Q: The target is a YcxB family protein from Clostridium, possibly a single domain of it: MNIFYELKKDECIDFIMTKIENNDNYKKSIKKKLFKFWLKYIILTFLVSFTLSIGRGNKVKLLYIISLIFSIYYVKKGKEHFKQQTKQILYRNLQIDKDSNEKISLEIDHSNIIYNIGTMKNIYALGDIKSVFEDSDGILIEVLDNRYILIPSRAFNDSNKKKEFMEIIKLNIDRTCTMNIDEKLIQMAI

The starting antibody Fv is: VH: EVQLLESGGGLVQPGGSLRLSCAASGFTLRYFLMSWVRQAPGKGLELVSDIVTKSDKVATYYSDSVKDRFTISRDDSKNTLYLQMNSLRAEDTAVYYCTVTVKGALAYWGQGTLVTVSS VL: DIQLTQSPSSLSASVGDRVTITCRASQSVSTGSTSYLHWYQQKPGKAPKLLIYRASRLQSGVPSRFSGSGSGTDFTLTISSLQPEDFATYYCQHNYDYPYTFGGGTKVEIK

In silico complex, binder last:
Amino acid sequence: MNIFYELKKDECIDFIMTKIENNDNYKKSIKKKLFKFWLKYIILTFLVSFTLSIGRGNKVKLLYIISLIFSIYYVKKGKEHFKQQTKQILYRNLQIDKDSNEKISLEIDHSNIIYNIGTMKNIYALGDIKSVFEDSDGILIEVLDNRYILIPSRAFNDSNKKKEFMEIIKLNIDRTCTMNIDEKLIQMAI
Amino acid sequence: EVQLLESGGGLVQPGGSLRLSCAASGFTLRYFLMSWVRQAPGKGLELVSDIVTKSDKVATYYSDSVKDRFTISRDDSKNTLYLQMNSLRAEDTAVYYCTVTVKGALAYWGQGTLVTVSS
Amino acid sequence: DIQLTQSPSSLSASVGDRVTITCRASQSVSTGSTSYLHWYQQKPGKAPKLLIYRASRLQSGVPSRFSGSGSGTDFTLTISSLQPEDFATYYCQHNYDYPYTFGGGTKVEIK
Repeated sequence: MNIFYELKKDECIDFIMTKIENNDNYKKSIKKKLFKFWLKYIILTFLVSFTLSIGRGNKVKLLYIISLIFSIYYVKKGKEHFKQQTKQILYRNLQIDKDSNEKISLEIDHSNIIYNIGTMKNIYALGDIKSVFEDSDGILIEVLDNRYILIPSRAFNDSNKKKEFMEIIKLNIDRTCTMNIDEKLIQMAI
Repeated sequence: EVQLLESGGGLVQPGGSLRLSCAASGFTLRYFLMSWVRQAPGKGLELVSDIVTKSDKVATYYSDSVKDRFTISRDDSKNTLYLQMNSLRAEDTAVYYCTVTVKGALAYWGQGTLVTVSS
Repeated sequence: DIQLTQSPSSLSASVGDRVTITCRASQSVSTGSTSYLHWYQQKPGKAPKLLIYRASRLQSGVPSRFSGSGSGTDFTLTISSLQPEDFATYYCQHNYDYPYTFGGGTKVEIK
């Protein structure tokens, strides 16, 4: 089976991020980080405002208003900040293709995935696959430890080809292969 | 569930012809290495023929004992493997198994179909 | 051509015994850490059943009392505690190079 597609910049990482963000343990961890960030900011704002308010009447109102505006701004940015931090952690620890507009040619046969991107050719044995995740958006395959490739659902001409692809994978993977988002990805993000 | 069902075996005279069929279900046959393996009565197992598609090209293999007499083929629309056996000899008498290579080994086997070549 | 020699050709054993069957190839059937040698069980009147693939990996649905080991030219199938349903003929097989061949078989019988 031959599959031809292009990936957008960061599409593989963003796919992984979308699946991590739906995990309950990740959600709890981010809520705790946001709360701690909020608490530190609130305490600092009180200390600065209290220190500057000694001997200063109406000028203190302006300082509280400025502090509130910064508080609202940092709240809105806090969630995005931790999301970008998680993406950086994943990029450091995972081997993921970063190139945009590169044409990808993927061939699957009875024993291998032959993955061509740009001028590079990589051959991955189906029996060595560490994890596979499939949903309506695509298929994420860990072809070597920490090496992930993404096949978006749009890369398949129809749903039957996607089903046939997963059939080949399921029959050939070792009994130790994980069929869900690998827990190590969740632990990296936390 | 992977299933393989052989048919087409029977009694045939020396020099005759026979076509074996193997209907596959639970997988798409064209993506796997498919094999015919035979076992003469009271004897061991012998690979007869292989067929696989690699890089959009069909590759076949034949044992020296059946080369130029047997032809392996498949019909992808019917998900069915065939073995055309011509110029049959008494030594071709065996149970013929359809099998598929998965994880690098002959993981799934049919029940077999008996071919008897005698006068 | 690669010849596979199984030893013994037959054996008698009791339920609960540890059984060891060897397979020797006339030349190496391994490349690096990968061995292209596989073990099958066949009961009379039945098709062969895959037990062990790539020398040591247990096929799905096969009891854990079956194990395989070896590399290069010497390979072993072990049944740790023989059960009544294990009385059968066992074959090794390689797919390193064409022609792919089978061993002569080892018949395991009840004592």

A: All structures and binding effects here are computed, not measured. Numbering is sequential along each chain; H: and L: mark the antibody's heavy and light chains, and unprefixed residues are the target's.

Q: The first design combines H:threonine 28 to arginine, H:tyrosine 31 to histidine and L:leucine 58 to tyrosine. In CDR-H1, H:Thr28 hydrogen-bonds to Glu167, while H:Tyr31 lies against Met1, Glu164 and Ile168 and hydrogen-bonds to Glu164. L:Leu58, in CDR-L2, grazes Arg175. What happens?

A: Predicted affinity decreases, so the starting design stays. H:Arg28 forms salt bridges with Glu164 and Glu167 in place of the threonine's hydrogen bonds. H:His31 keeps Glu164 and Ile168 but loses Met1, and L:Tyr58 makes no lasting contact. No single replacement can be blamed, but the new charge pairs are not enough to carry the combination.

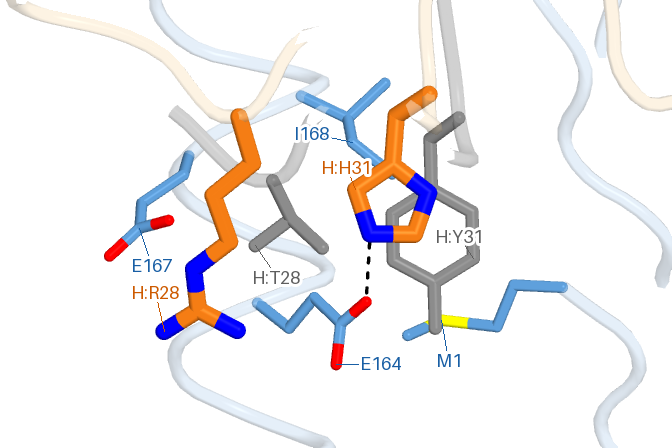
H:threonine 28 to arginine and H:tyrosine 31 to histidine near Met1, Glu164, Glu167 and Ile168, with old side chains gray, new ones orange and target residues blue. The close-ups each come from a single predicted structure, whose polar contacts are dashed; some don't hold up in repeat predictions, and the text doesn't count them.

Q: Framework residue L:Tyr53 hydrogen-bonds to Asp174, in a target loop. What about L:tyrosine 53 to methionine?

A: Computed binding goes down sharply, and the replacement is dropped. The complex cannot be modelled reliably, so there are no new contacts to read. Methionine has neither the hydroxyl nor the rigid ring of tyrosine, and either loss could matter.

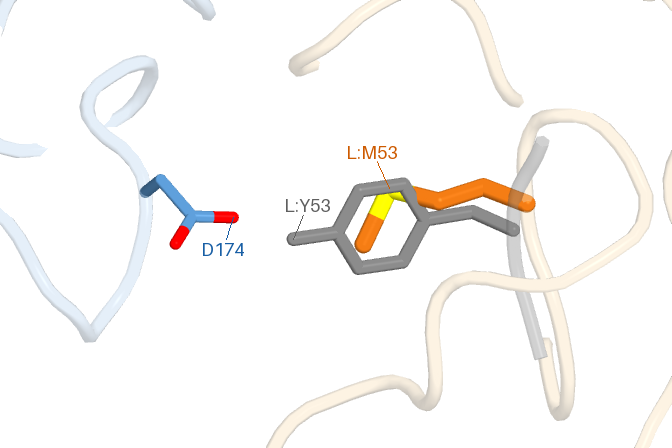
L:tyrosine 53 to methionine, shown with Asp174.

Q: Suppose the only replacement is H:tyrosine 31 to leucine, at the residue touching Met1, Glu164 and Ile168?

A: Predicted binding is improved, making this the best design so far. H:Leu31 rests on Glu164, Glu167 and Ile168, all in a helix, and neighbouring H:Phe32 now reaches Glu167 too. The gain comes despite losing Met1, the hydrogen bond to Glu164, and CDR-H2 contacts with Asn2, Glu107 and His110. A compact nonpolar side chain probably fits better against Ile168 and the hydrocarbon stems of the glutamates.

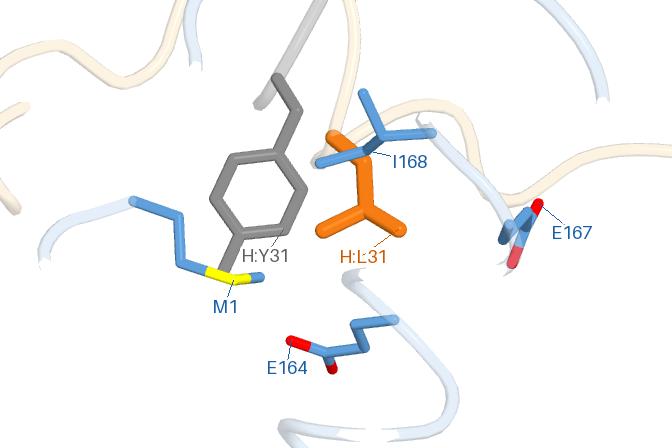
H:tyrosine 31 to leucine, with Met1, Glu164, Glu167 and Ile168.

Q: In that design, H:Val102 of CDR-H3 sits against Leu171 and Asn172. How does H:valine 102 to isoleucine fare?

A: Predicted affinity increases, and the isoleucine is carried forward with H:Leu31. It touches the same residues as the valine, while H:Ser55 picks up a hydrogen bond to Glu107. Isoleucine keeps valine's branched shape and adds a carbon, which may cover the hydrophobic Leu171 more fully.

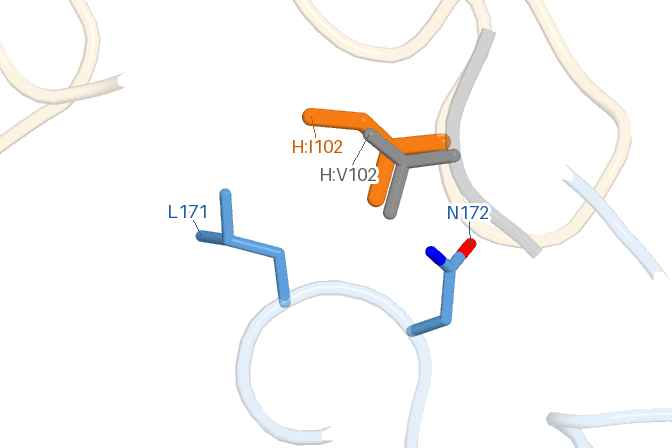
H:valine 102 to isoleucine beside Leu171 and Asn172.

Q: L:Gln59 in CDR-L2 only brushes Arg175. What does L:glutamine 59 to aspartate do?

A: Predicted binding is essentially unchanged, and the glutamine stays. Aspartate could in principle pair with arginine, but this one makes no persistent target contact, perhaps because it is too short. Elsewhere, H:Val52 regains its contact with His110, to no evident benefit.

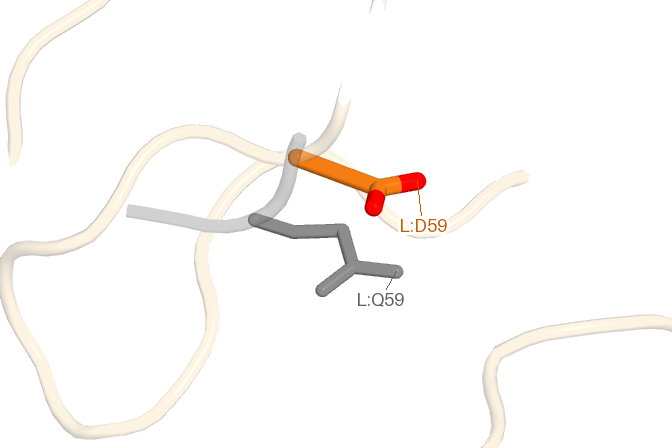
L:glutamine 59 to aspartate, with no target residue near enough to draw.

Q: Another design joins H:leucine 29 to valine, H:threonine 101 to glutamate and L:serine 35 to asparagine. H:Thr101 in CDR-H3 is in faint contact with His110, while H:Leu29 in CDR-H1 and L:Ser35 in CDR-L1 have no regular partner on the target. What is the result?

A: Computed binding goes up, and all three replacements enter the best design so far. H:Glu101 lies against His110 and hydrogen-bonds to it, whereas H:Val29 and L:Asn35 still make no lasting contact. H:Val52 also meets His110 and the H:Ser55 backbone bonds to Glu107, though H:Ile102 loses Asn172. A longer side chain ending in a carboxylate is a plausible partner for histidine, but the glutamate is never tested alone, so the credit belongs to the set.

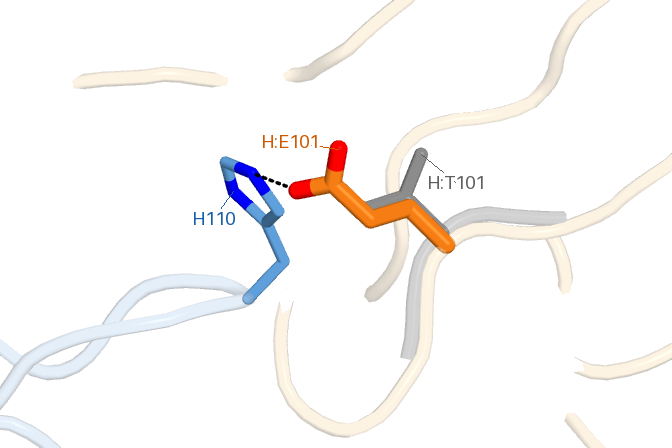
H:threonine 101 to glutamate next to His110.

Q: H:Phe32 in CDR-H1 lies across Glu167, Ile168 and Leu171. What follows from H:phenylalanine 32 to glycine?

A: Predicted affinity is much lower, so the phenylalanine is retained. Glycine loses those helix contacts and only skims His110. H:Phe27 now leans on Leu171 but does not make up the difference. Removing the ring likely leaves a hydrophobic patch uncovered, and glycine may also loosen the loop.

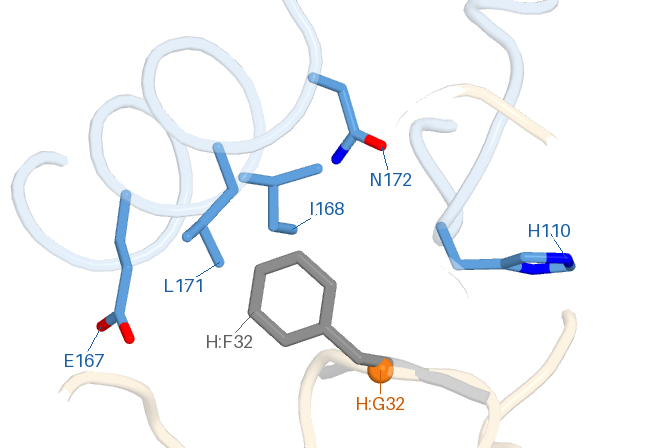
H:phenylalanine 32 to glycine, with His110, Glu167, Ile168, Leu171 and Asn172.

Q: And L:leucine 58 to phenylalanine, where the leucine just grazes Arg175?

A: Computed binding stays about level, and the leucine remains. The ring does settle against Arg175, a common pairing for aromatic residues. This contact with a target loop seems too peripheral to add much.

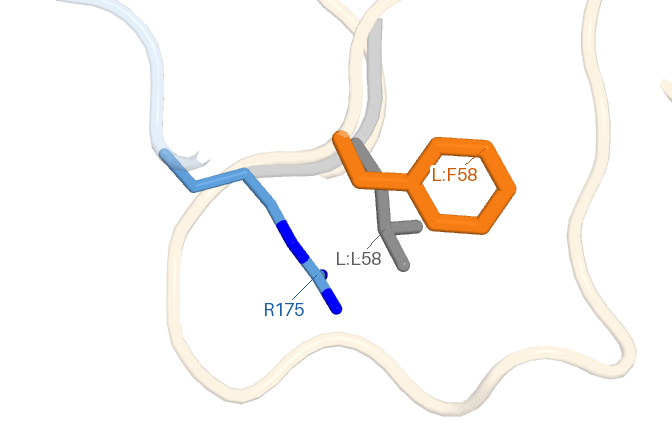
L:leucine 58 to phenylalanine beside Arg175.

Q: H:Leu33 in CDR-H1 rests against His110. How about H:leucine 33 to isoleucine?

A: Predicted binding is reduced, and the replacement is set aside. Isoleucine still touches His110, but hydrogen bonds disappear between H:Glu101 and His110, the H:Ser55 backbone and Glu107, and H:Asp56 and Asn2. Although the size is the same, isoleucine branches closer to the backbone, which may nudge the surrounding loops out of position.

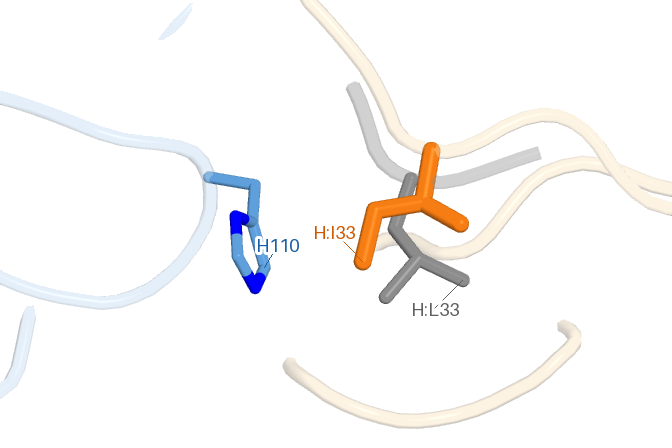
H:leucine 33 to isoleucine, shown with His110.

Q: H:Leu31 contacts Glu164, Glu167 and Ile168. What comes of H:leucine 31 to arginine?

A: Predicted affinity decreases, so leucine keeps its place. Arginine forms a salt bridge with Glu164 and touches Met1 and Ile168, but both it and H:Phe32 lose Glu167. Gains elsewhere, at Asn172, Ile173 and Arg175, do not compensate. Like the original tyrosine, arginine is long, reaches Met1 and makes a polar link to Glu164. Both trail leucine in the predictions, suggesting that a close nonpolar fit matters more here than pairing with the acid.

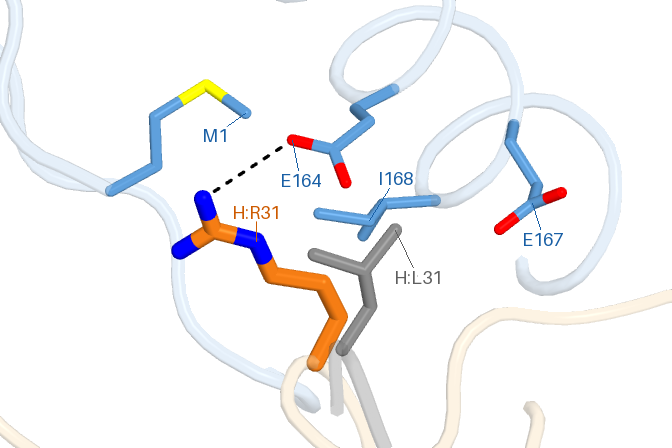
H:leucine 31 to arginine among Met1, Glu164, Glu167 and Ile168.

Q: In the best design so far, H:Phe27 of CDR-H1 has only glancing contact with Glu167 and Leu171. What does H:phenylalanine 27 to methionine bring?

A: Predicted affinity holds about steady, and the replacement is not adopted. Methionine touches the same residues just as lightly, and H:Ile102 recovers Asn172. The aromatic ring appears to be dispensable at this edge of the interface.

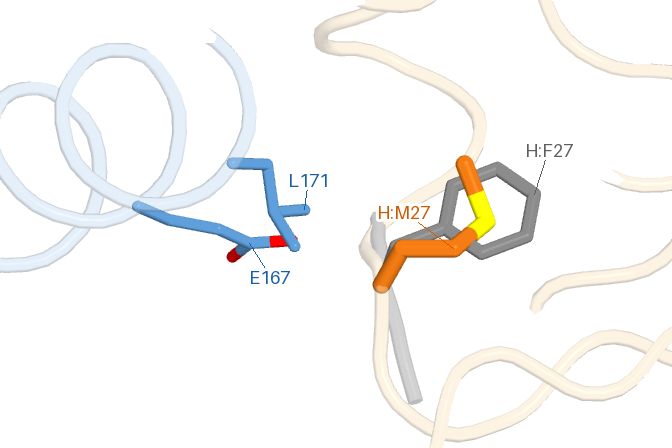
H:phenylalanine 27 to methionine near Glu167 and Leu171.

Q: What about H:leucine 33 to arginine, at the leucine lying against His110?

A: Computed binding goes down, and H:Leu33 stays. Arginine keeps the contact and adds a hydrogen bond to His110, and H:Ile102 reaches Asn172, but the H:Ser55 backbone lets go of Glu107. That bond is also lost with isoleucine, so both replacements may disturb the local fit. Arginine could additionally pay a price for shedding water from its charged tip.

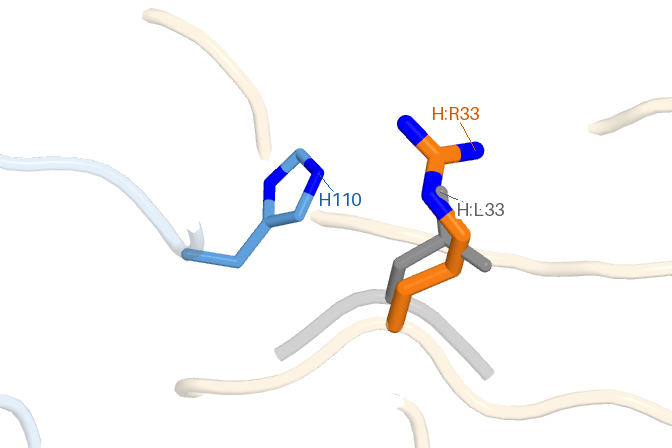
H:leucine 33 to arginine beside His110.

Q: L:Arg54 in CDR-L2 makes a salt bridge with Asp128. How does L:arginine 54 to asparagine turn out?

A: Predicted binding is about the same, and the arginine is kept. Asparagine has no stable target contact, while nearby L:Arg57 gains a salt bridge with Asp174. Either the new pair offsets the lost one, or the bridge to Asp128 contributes little to begin with.

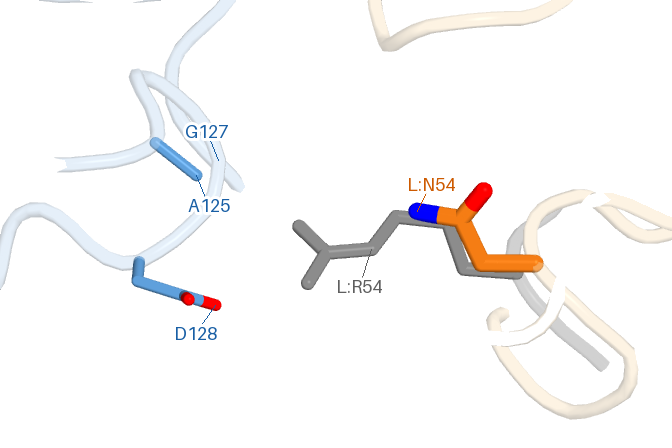
L:arginine 54 to asparagine, with Ala125, Gly127 and Asp128.

Q: Now take H:phenylalanine 27 to tyrosine, where the ring skims Glu167 and Leu171. What is the effect?

A: There is no clear shift in predicted affinity, so the best design so far stands. Tyrosine makes the same light contacts, and its hydroxyl finds no partner on the target. L:Arg57 again pairs with Asp174, without apparent gain. As with methionine, position 27 of the heavy chain seems to tolerate another large side chain.

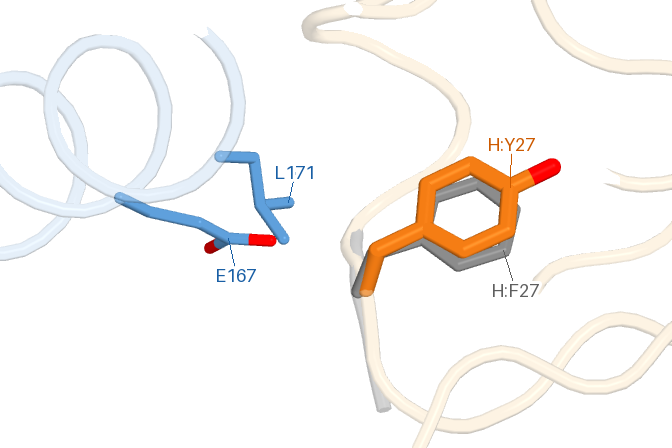
H:phenylalanine 27 to tyrosine near Glu167 and Leu171.

Q: H:Arg30 in CDR-H1 forms a salt bridge with Glu164. What happens with H:arginine 30 to histidine?

A: Computed binding hardly moves, and the arginine remains. Histidine gives up the bridge and only brushes Glu164. Exposed charge pairs often contribute little because water competes for both partners, which may be the case here.

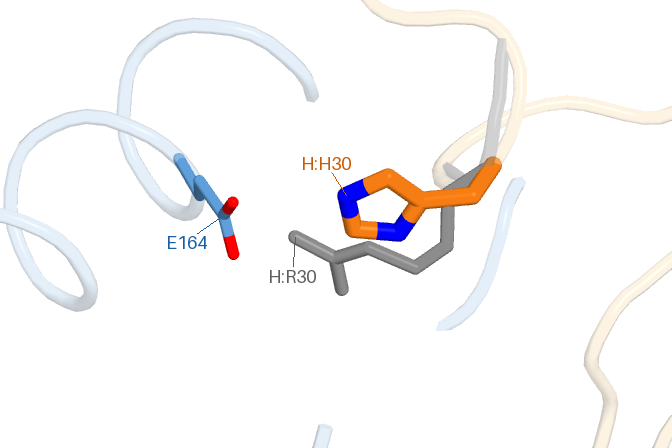
H:arginine 30 to histidine next to Glu164.

Q: Consider H:leucine 31 to glycine, H:phenylalanine 32 to leucine and H:leucine 33 to methionine together. The old residues cover Glu164, Glu167, Ile168 and Leu171 on the helix, and His110 in a loop. How does that design do?

A: Predicted affinity decreases steeply, and none of these replacements is kept. No dependable model of the complex emerges, so the new contacts are unknown and the blame cannot be divided. The result fits the earlier signs that this stretch of CDR-H1 needs well-fitting hydrophobic side chains.

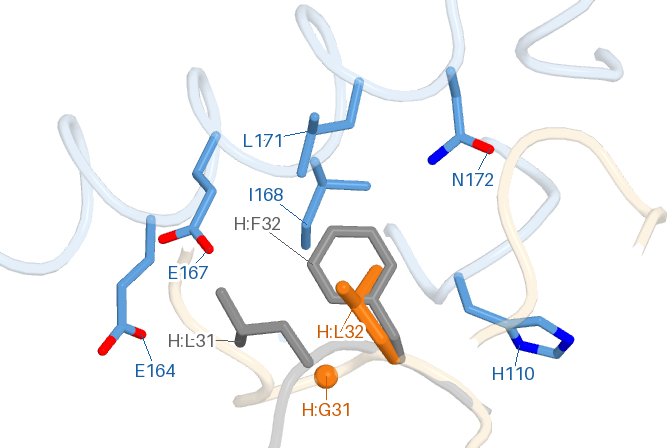
H:leucine 31 to glycine and H:phenylalanine 32 to leucine, overlaid on the earlier design's pose, with His110, Glu164, Glu167, Ile168, Leu171 and Asn172.

Q: H:Lys54 in CDR-H2 lightly touches Glu107, Asp109 and His110. What about H:lysine 54 to arginine?

A: Predicted binding is effectively unchanged, so the lysine stays. Arginine has the same marginal contacts and forms no salt bridge with either acid. The replacement preserves the charge and apparently adds no grip.

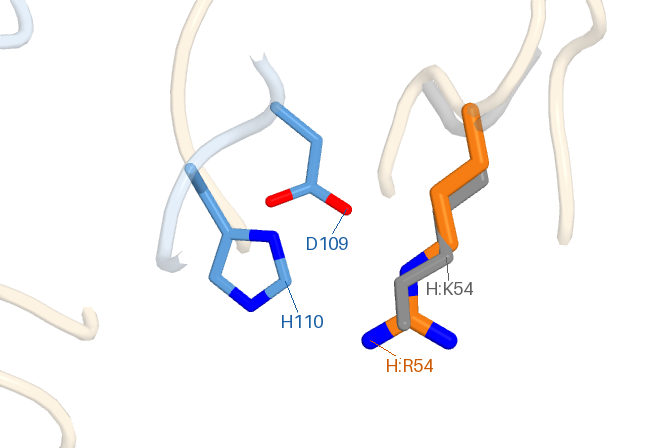
H:lysine 54 to arginine, with Asp109 and His110.

Q: Which design is best overall?

A: It is the one carrying H:leucine 29 to valine, H:tyrosine 31 to leucine, H:threonine 101 to glutamate, H:valine 102 to isoleucine and L:serine 35 to asparagine. Its predicted affinity is far higher than the starting design's, and its interface is modelled with confidence.

Its sequence is: VH: EVQLLESGGGLVQPGGSLRLSCAASGFTVRLFLMSWVRQAPGKGLELVSDIVTKSDKVATYYSDSVKDRFTISRDDSKNTLYLQMNSLRAEDTAVYYCTVEIKGALAYWGQGTLVTVSS VL: DIQLTQSPSSLSASVGDRVTITCRASQSVSTGSTNYLHWYQQKPGKAPKLLIYRASRLQSGVPSRFSGSGSGTDFTLTISSLQPEDFATYYCQHNYDYPYTFGGGTKVEIK

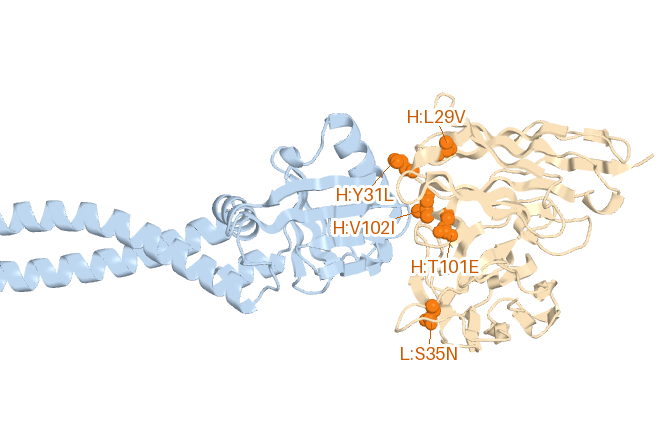
The whole final complex, with the target pale blue, the binder pale orange and side chains that differ from the start as orange spheres.

Q: What does this target want from a binder?

A: The predictions favor hydrophobic cover of the helix running from Glu164 to Leu171: a compact leucine at H:31, the phenylalanine ring at H:32 and isoleucine at H:102. At His110, they favor leucine at H:33, with a hydrogen-bonding glutamate at H:101, though that is supported only as part of a combination. They also favor keeping L:Tyr53 opposite Asp174. H:Thr28 and the H:Lys103 backbone hydrogen-bond to Glu167 and Asn172, but neither position is tested alone.

The replacements tried singly at H:27, H:30, H:54, L:54, L:58 and L:59 make little predicted difference. What the predictions argue against is stripping the side chain from H:32, giving up the tyrosine at L:53, reshaping the leucine at H:33, or putting arginine at H:31 or H:33, even where it gains a salt bridge or hydrogen bond.